Designing a nanobody against a Bacillaceae recombinase

A methionine sits midway along a helix of the target, a recombinase family protein from Bacillaceae. Around it lie aromatic, aliphatic and charged side chains, which form the site that a nanobody is modelled to bind.

Target sequence, possibly a single domain: MIGIYVRSANKDDGQMKKQLNECYKLIKNEPVKEYVDIGEKGFQNNFPVAFQELNVDIGKGLIKKVICHSPDRISRNKTDIQMFVLHCQRNGVDLQFVDGTNVMMLL

Starting nanobody: QVQLVETGGGLVQAGGSLRLSCAASGNGISDYIMGWFRQAPGKQRELVAAIVDADKILYADSVKGRFTISRDNTKGSVYLQMNSLKPEDTAVYYCAALEDLPRFFNWDYWGRGTQVTVSS

In silico complex, binder last:
């Protein structure tokens, strides 16, 4: 199954739809699960709720590939992005960014 | 079940060095991801350095080339060597331990912190 991760800052539904559309362009006929975090409503106890669910599903072997628009949708902190990349690698999950960022250059 | 105690903080002039130590105790501690965080007044706590495994060490961009994290599993200790210190490095530094990588948004164990103050 392919996971799409989308992060929208505050109440910007247009950015959410744009990110989703761009991610779907990289997918043909494969099952998809959408993981969406929206500003304050996407957080519980200062954690991105859908992103945590994605990490759990990766660890369970449910996700074979993750598509996200750009690394800054994951975190402002490069170390957080790197920890997510390592989590994907440990589970054999292919990570792809729509903006063309080379995942290996983030390590 | 895991206890972390930081030492080695203090006051230092810009350009100076400090070495922070973290005494870590508990069952299975050698298998944990170990890291150093810092928090300046009015700012969010940020990861400074982490040993994810033997081959994977991460640094915040602001400290790369100046700070070195290391661990001694025999002593159960984790260290942060801080060189070329800047006033911007002034913060409370925390040792932390993470059992599972996917939980990196909420590390499992924390020390009480040690103050580092860098004067100009």
């Amino acid at each position: 199954m392919i996971g799409i991760y989308v992060r929208s800052a505050n109440k910007d539904d247009g950015q959410m739809k744009k990110q989703l559309n761009e991610c779907y362009k990289l997918i043909k006929n494969e099952p998809v699960k959408e993981y969406v975090d929206i500003g304050e409503k996407g957080f519980q106890n200062n954690f991105p709720v859908a992103f945590q669910e994605l990490n759990v599903d990766i660890g369970k072997g449910l996700i074979k590939k993750v598509i996200c628009h750009s690394p800054d949708r994951i975190s402002r902190n490069k170390t957080d992005i790197q920890m997510f990349v390592l989590h994907c690698q440990r589970n054999g999950v292919d990570l792809q960014f729509v903006d063309g960022t080379n995942v290996m250059m983030l390590l | 079940q895991v206890q972390l105690v930081e030492t080695g903080g203090g006051l230092v002039q810009a350009g100076g060095s400090l070495r922070l130590s973290c005494a870590a105790s508990g069952n299975g501690i050698s298998d944990y991801i170990m890291g150093w965080f810092r928090q300046a007044p009015g700012k969010q706590r940020e990861l400074v350095a982490a040993i994810v495994d033997a081959d994977k060490i991460l640094y915040a961009d602001s400290v790369k080339g100046r700070f070195t994290i290391s661990r001694d599993n025999t002593k159960g200790s984790v260290y942060l060597q801080m060189n070329s210190l800047k006033p911007e490095d002034t913060a409370v530094y925390y040792c932390a331990a993470l059992e599972d990588l996917p939980r990196f948004f909420n590390w499992d164990y924390w020390g009480r912190g040690t103050q580092v103050t860098v004067s100009s």

All structures and effects here come from computation, and none is measured by experiment. Numbering is sequential along each chain rather than by an antibody scheme. Mutations are always in the binder, and each candidate is built from the running best and compared with it.

At the start, the binder's CDR2 lies against the target's Gln82, Met83 and Leu86, with binder Asp53 forming a salt bridge to target Arg90. CDR3 covers Met83, Phe84 and His87 and reaches across to Phe47 and Phe51.

What does L58I do in CDR2? It is predicted to improve binding and becomes the running best. Leu58 packs against the target's Gln82 and Met83, while isoleucine also reaches Thr79 and Leu86. Branching closer to the backbone probably fits this helix face better.

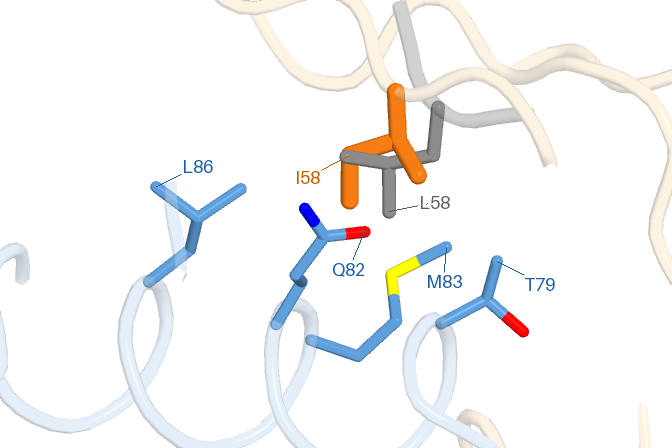
L58I beside target Thr79, Gln82, Met83 and Leu86, with the old side chain gray, the new one orange and target residues blue. Only one of the repeated predictions is pictured each time, with dashes for its possible hydrogen bonds; a bond that most other predictions lack is treated as absent in the text.

How does F104L fare in CDR3? This candidate is expected to be a weaker binder. Leucine keeps the ring's contacts with target Phe51, Met83 and Phe84 but loses Asp80, and binder Leu101 leaves target Leu86. In this version of the loop, the smaller side chain seems to give up packing for little return.

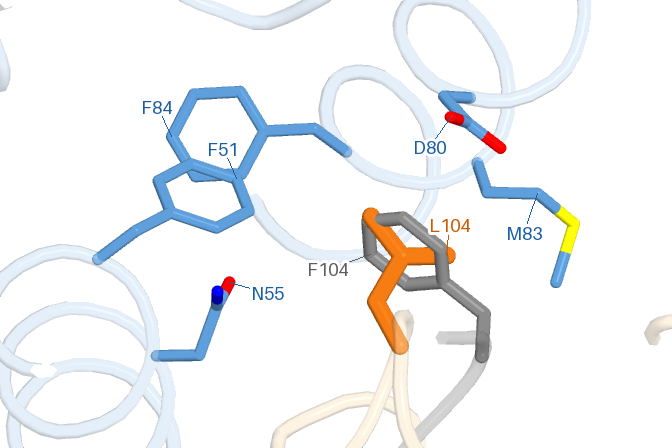
F104L with target Phe51, Asn55, Asp80, Met83 and Phe84.

What follows from A50F in CDR2? It is predicted to be severely damaging. Ala50 only grazes the target's Met83, and with phenylalanine there the complex cannot be modelled reliably. A likely explanation is that the ring has no room.

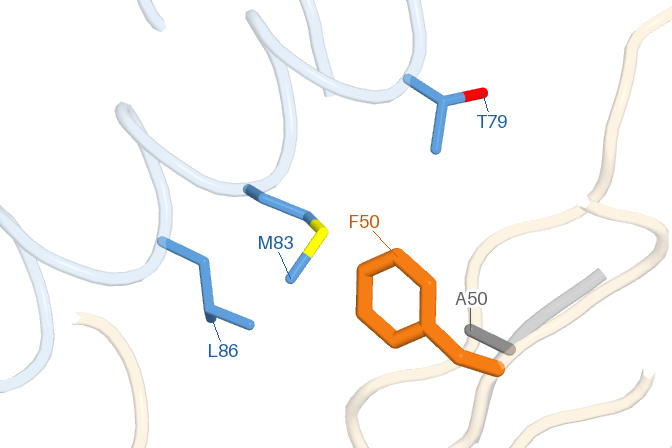
A50F with target Thr79, Met83 and Leu86.

What happens with F105G in CDR3? It is predicted to impair binding. Phe105 rests against the target's Phe51, whereas glycine makes no lasting contact, and binder Leu101 loses target Leu86 and Arg90. Here the added flexibility may unsettle the loop.

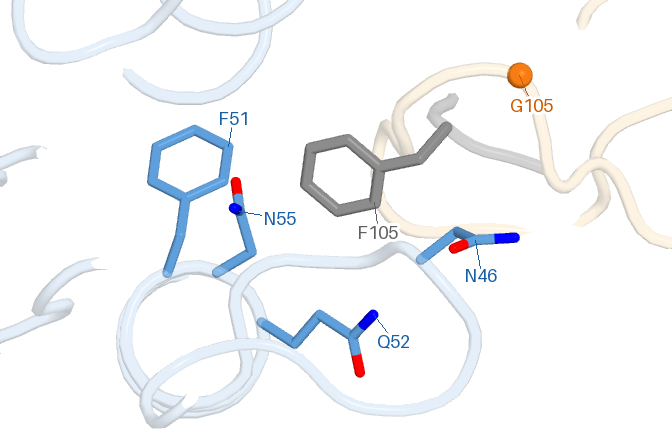
F105G with target Asn46, Phe51, Gln52 and Asn55.

Does E99L matter in CDR3? It is predicted to be neutral, so the running best stays. Neither glutamate nor leucine holds a contact with the target, which probably explains why removing the charge changes so little.

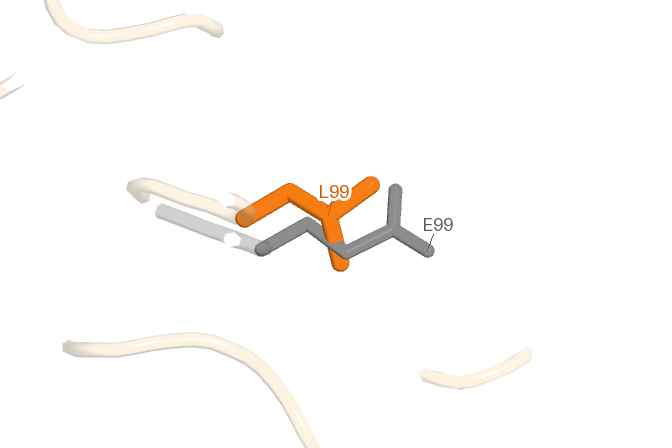
E99L, with no target residue near enough to be drawn.

What about K56Y in CDR2? It is predicted to be tolerated, without a gain, and is not kept. Tyrosine retains the lysine's packing on target Leu86 and adds Leu107. However, binder Ile58 loses Leu86, and binder Val52 and Leu101 lose Arg90, so the changes may cancel.

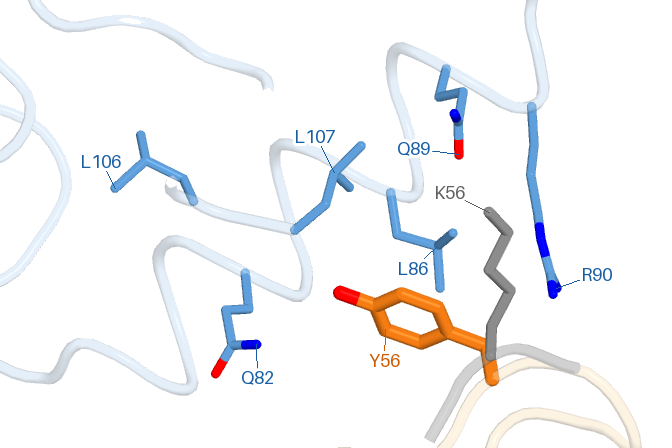
K56Y with target Gln82, Leu86, Gln89, Arg90 and Leu107.

How does P102F affect CDR3? Predicted binding is essentially unchanged, and proline stays. Both residues lie against the target's Asn55 and His87, and the ring adds Val56. Extra hydrophobic surface apparently earns little at this position.

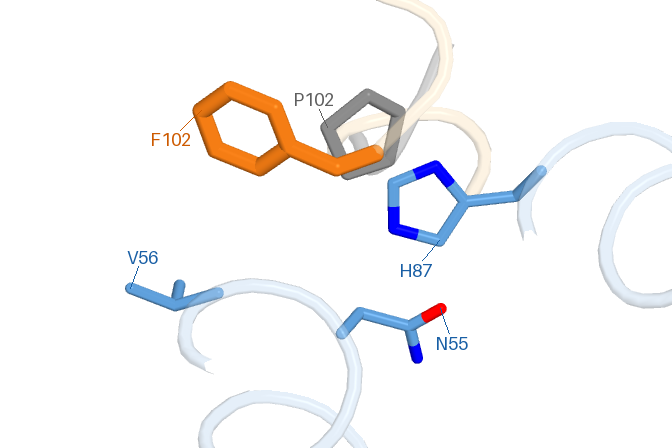
P102F with target Asn55, Val56 and His87.

What do Y59V in CDR2 and P102N in CDR3 do together? The pair is predicted to be beneficial, and both enter the running best. Valine drops Tyr59's faint contacts with target Thr79 and Gln82, while asparagine only brushes Asn55, Val56 and His87, where proline packs on Asn55 and His87. These contacts do not explain the gain, and neither mutation can be credited alone.

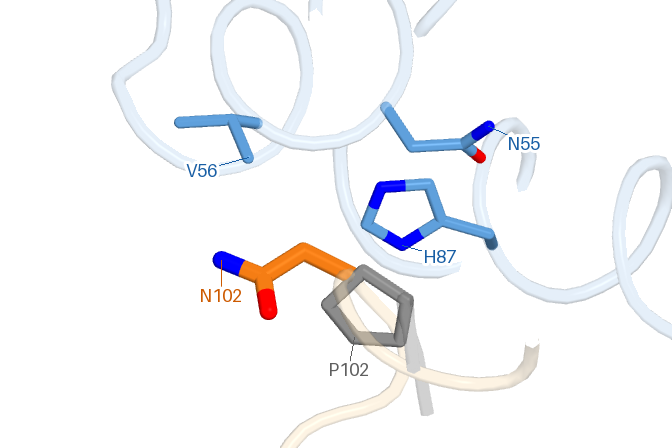
P102N with target Asn55, Val56 and His87.

What comes of pairing I33P in CDR1 with D53G in CDR2? The candidate is expected to be a much weaker binder. Position 33 skims the target's Arg90 before and after, but glycine removes Asp53's salt bridge to it. That loss is a plausible cause, though the proline could also distort CDR1.

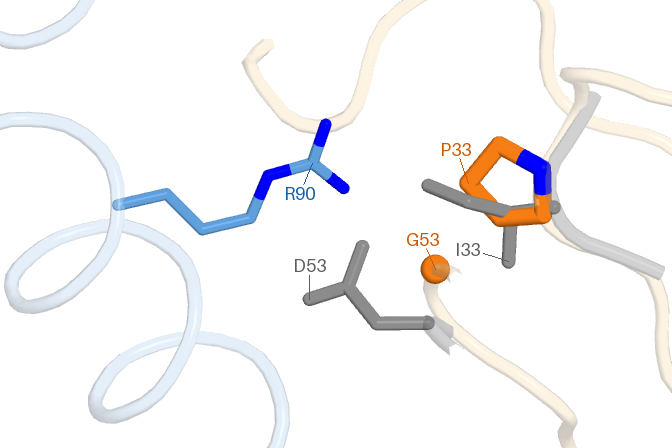
D53G and I33P with target Arg90.

Does F105Y make a difference? It is predicted to be neutral and is set aside. Tyrosine keeps the phenylalanine's current contacts with target Phe47, Gln52 and Asn55 but loses Phe51. Hydrogen bonds appear from the binder's Leu47 backbone to target Thr79 and from binder Asn102 to target His87, without a net benefit.

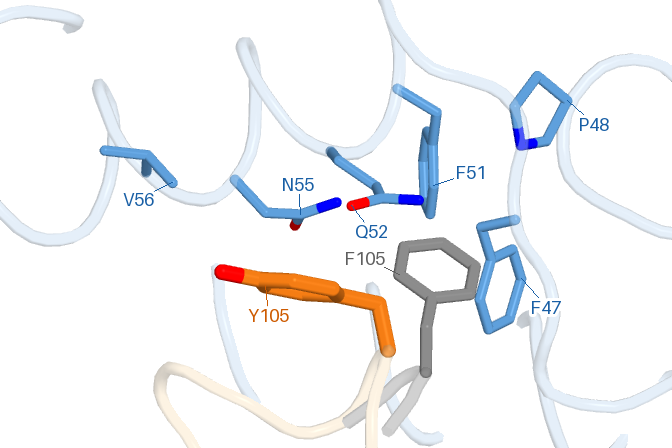
F105Y with target Phe47, Pro48, Phe51, Gln52, Asn55 and Val56.

What is the effect of L98E in CDR3? It is predicted to be strongly deleterious. Leu98 lightly touches the target's Met83, glutamate makes no stable contact, and binder Leu101 loses target Leu86 and His87. The leucine may support the loop from within, a role poorly suited to a charged side chain.

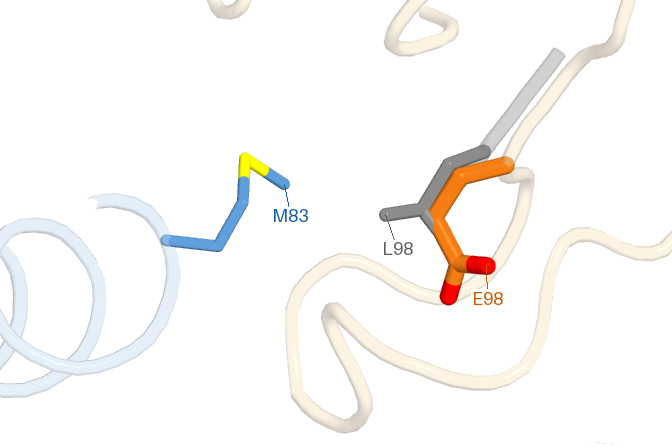
L98E with target Met83.

How does F104L fare now that Val59 and Asn102 are present? It is predicted to be advantageous and joins the running best. Leucine gives up target Phe51, Asp80 and Phe84 but keeps Met83, and its backbone hydrogen-bonds to Asn55. In the framework, binder Leu47 gains a backbone hydrogen bond to target Thr79 and packing on Met83. The loop, now without Pro102, may settle differently, which would explain the opposite outcome from the same mutation.

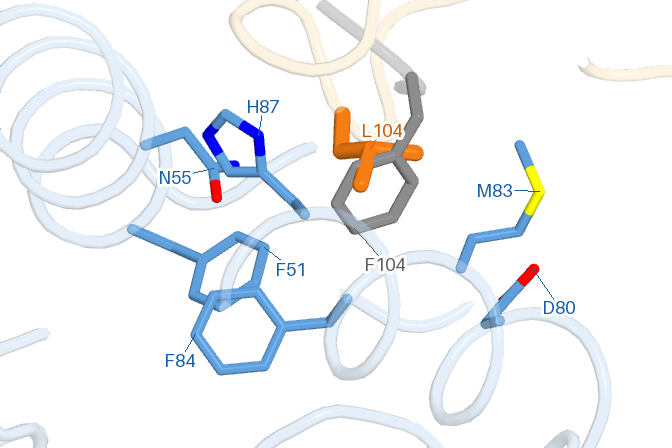
F104L with target Phe51, Asn55, Asp80, Met83, Phe84 and His87.

What if L104F is combined with N106Q? The pair is predicted to impair binding. The ring recovers target Phe51, Asp80 and Phe84, but the backbone hydrogen bonds to Asn55 and Thr79 disappear. Position 106 packs on target Phe47 either way. Reversing the previous gain is the likelier cause, although the glutamine's share is not isolated.

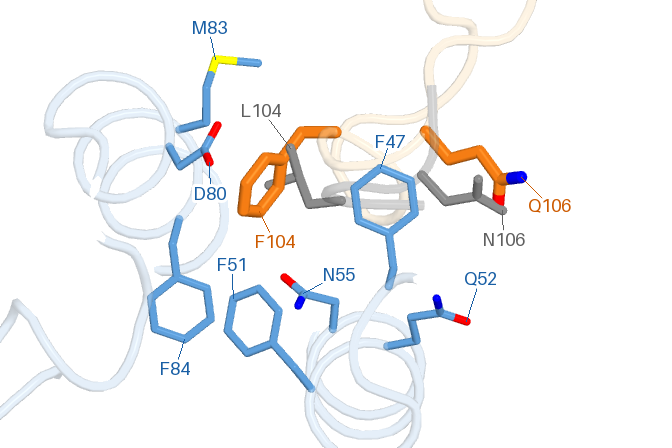
L104F and N106Q with target Phe47, Phe51, Asn55, Asp80, Met83 and Phe84.

How does L101I play out in CDR3? It is predicted to be highly damaging. Leu101 spans the target's Leu86 and His87, while isoleucine holds only His87, and the backbone hydrogen bonds to target Thr79 and Asn55 are lost. The shape of this side chain seems to matter beyond its hydrophobicity.

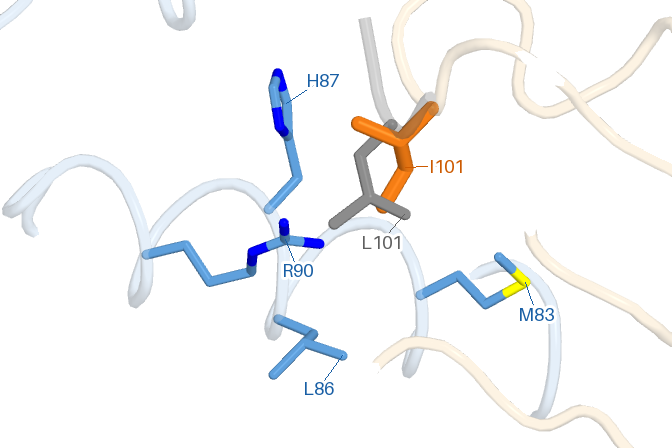
L101I with target Met83, Leu86, His87 and Arg90.

What does I58N do? This candidate is expected to be a far weaker binder. Ile58 packs on the target's Thr79, Gln82 and Met83, but with asparagine no dependable arrangement of the complex emerges. A polar amide is probably a poor partner for the methionine and the nonpolar parts of its neighbours.

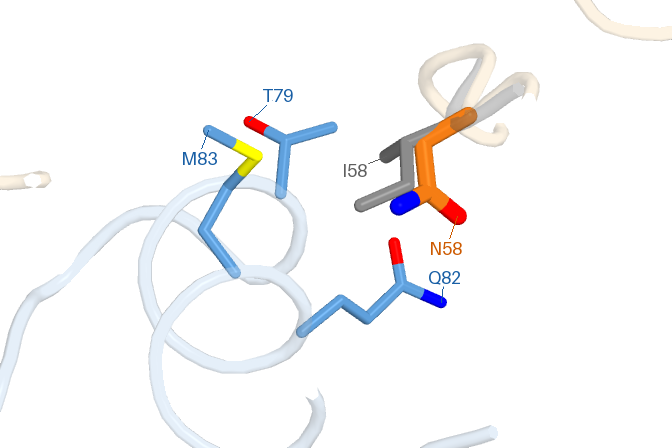
I58N, laid onto the earlier design's pose, with target Thr79, Gln82 and Met83.

And what of I58L, which restores the starting residue? It is predicted to be deleterious. Leucine keeps target Gln82 and Met83 but lets go of Thr79. Isoleucine is thus favoured in both settings, plausibly because it reaches that threonine.

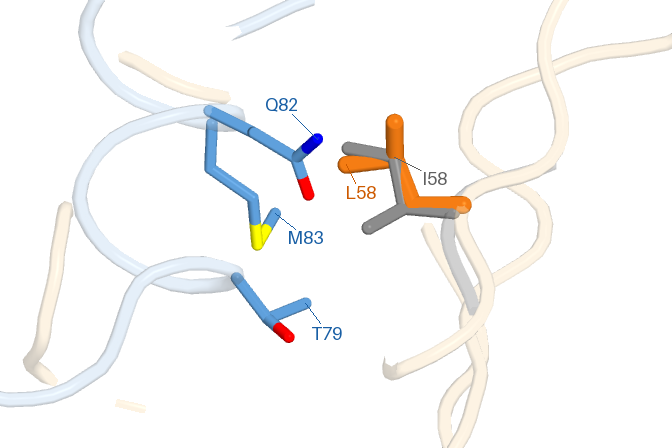
I58L with target Thr79, Gln82 and Met83.

What happens with L101F? It is predicted to impair binding greatly. The ring adds target Met83 and Arg90 to Leu86 and His87, yet binder Asp53 loses its salt bridge to Arg90, and binder Leu47 loses its hydrogen bond to Thr79 and its packing on Met83. The extra bulk may displace more useful interactions.

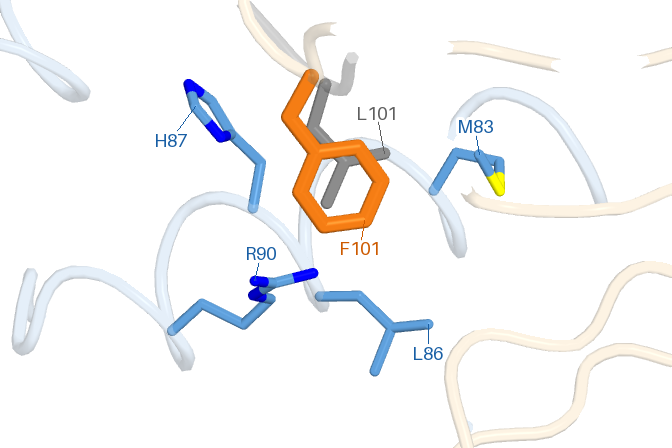
L101F with target Met83, Leu86, His87 and Arg90.

What does F105G do with Val59, Asn102 and Leu104 in place? The candidate is expected to be a stronger binder and becomes the running best. Phe105 by now lies against target Phe51, Ile74, Ser75 and Asp80. Glycine trades these for a backbone hydrogen bond to Gln52, and binder Leu104 gains packing on target Asn55 and His87. Flexibility seems to help this remodelled loop approach the target, whereas in the earlier loop glycine finds no partner.

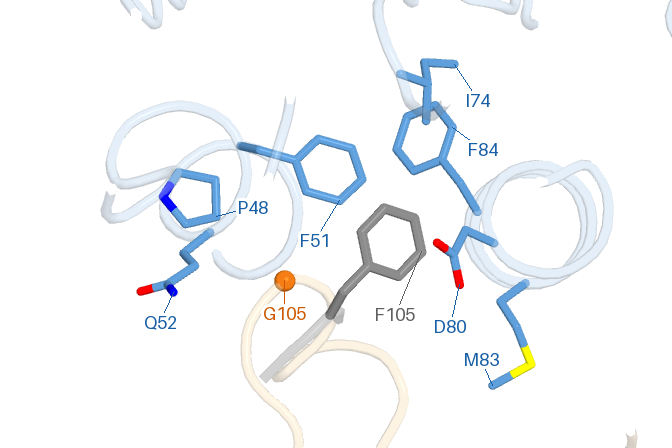
F105G with target Pro48, Phe51, Gln52, Ile74, Asp80, Met83 and Phe84.

How does L104M compare? It is predicted to be damaging. Methionine keeps the leucine's current packing on target Asn55, Met83, Phe84 and His87 and adds Phe51. However, binder Gly105 swaps its hydrogen bond to target Gln52 for one to the Phe47 backbone, and binder Val52 leaves target Met83. The longer side chain may shift the loop unfavourably.

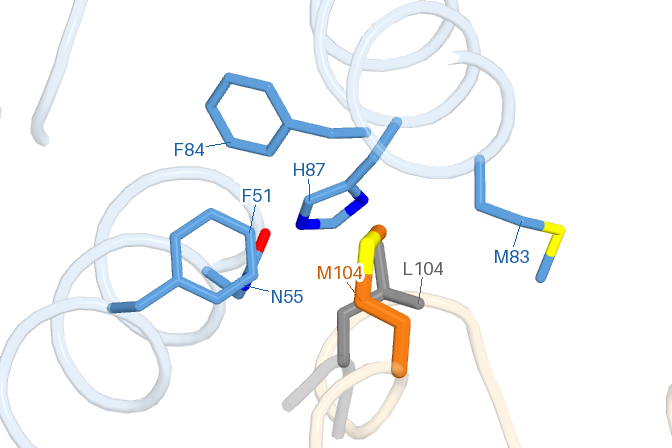
L104M with target Phe51, Asn55, Met83, Phe84 and His87.

The best design overall carries L58I, Y59V, P102N, F104L and F105G. Its interface is modelled with confidence, and it is expected to be a far stronger binder than the starting nanobody.

Final sequence: QVQLVETGGGLVQAGGSLRLSCAASGNGISDYIMGWFRQAPGKQRELVAAIVDADKIIVADSVKGRFTISRDNTKGSVYLQMNSLKPEDTAVYYCAALEDLNRLGNWDYWGRGTQVTVSS

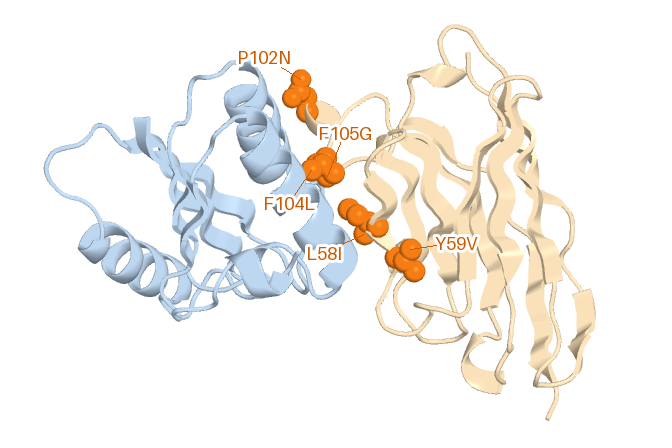
The final complex, with the target pale blue, the binder pale orange and side chains that differ from the start as orange spheres.

Against this target, the predictions favour nonpolar side chains of moderate size around its Met83, Leu86 and His87. Binder Leu47, Val52, Ile58, Leu101, Leu104 and Trp107 supply this packing, and shape matters, with isoleucine preferred at 58 and leucine at 101. At the edges, binder Asp53 and Asp61 pair with target Arg90 and Lys78, and binder Asn102 hydrogen-bonds to target His87. Binder backbone hydrogen bonds reach target Gln52, Asn55 and Thr79.

The predictions favour leucine at binder position 104 and glycine at 105 only after the earlier changes, so rejected loop mutations can merit retesting. They argue against a large ring at 50 or 101, a polar amide at 58, a negative charge at 98, and proline at 33 combined with glycine at 53. Added hydrophobic surface at 56, 99 or 102 brings no predicted benefit.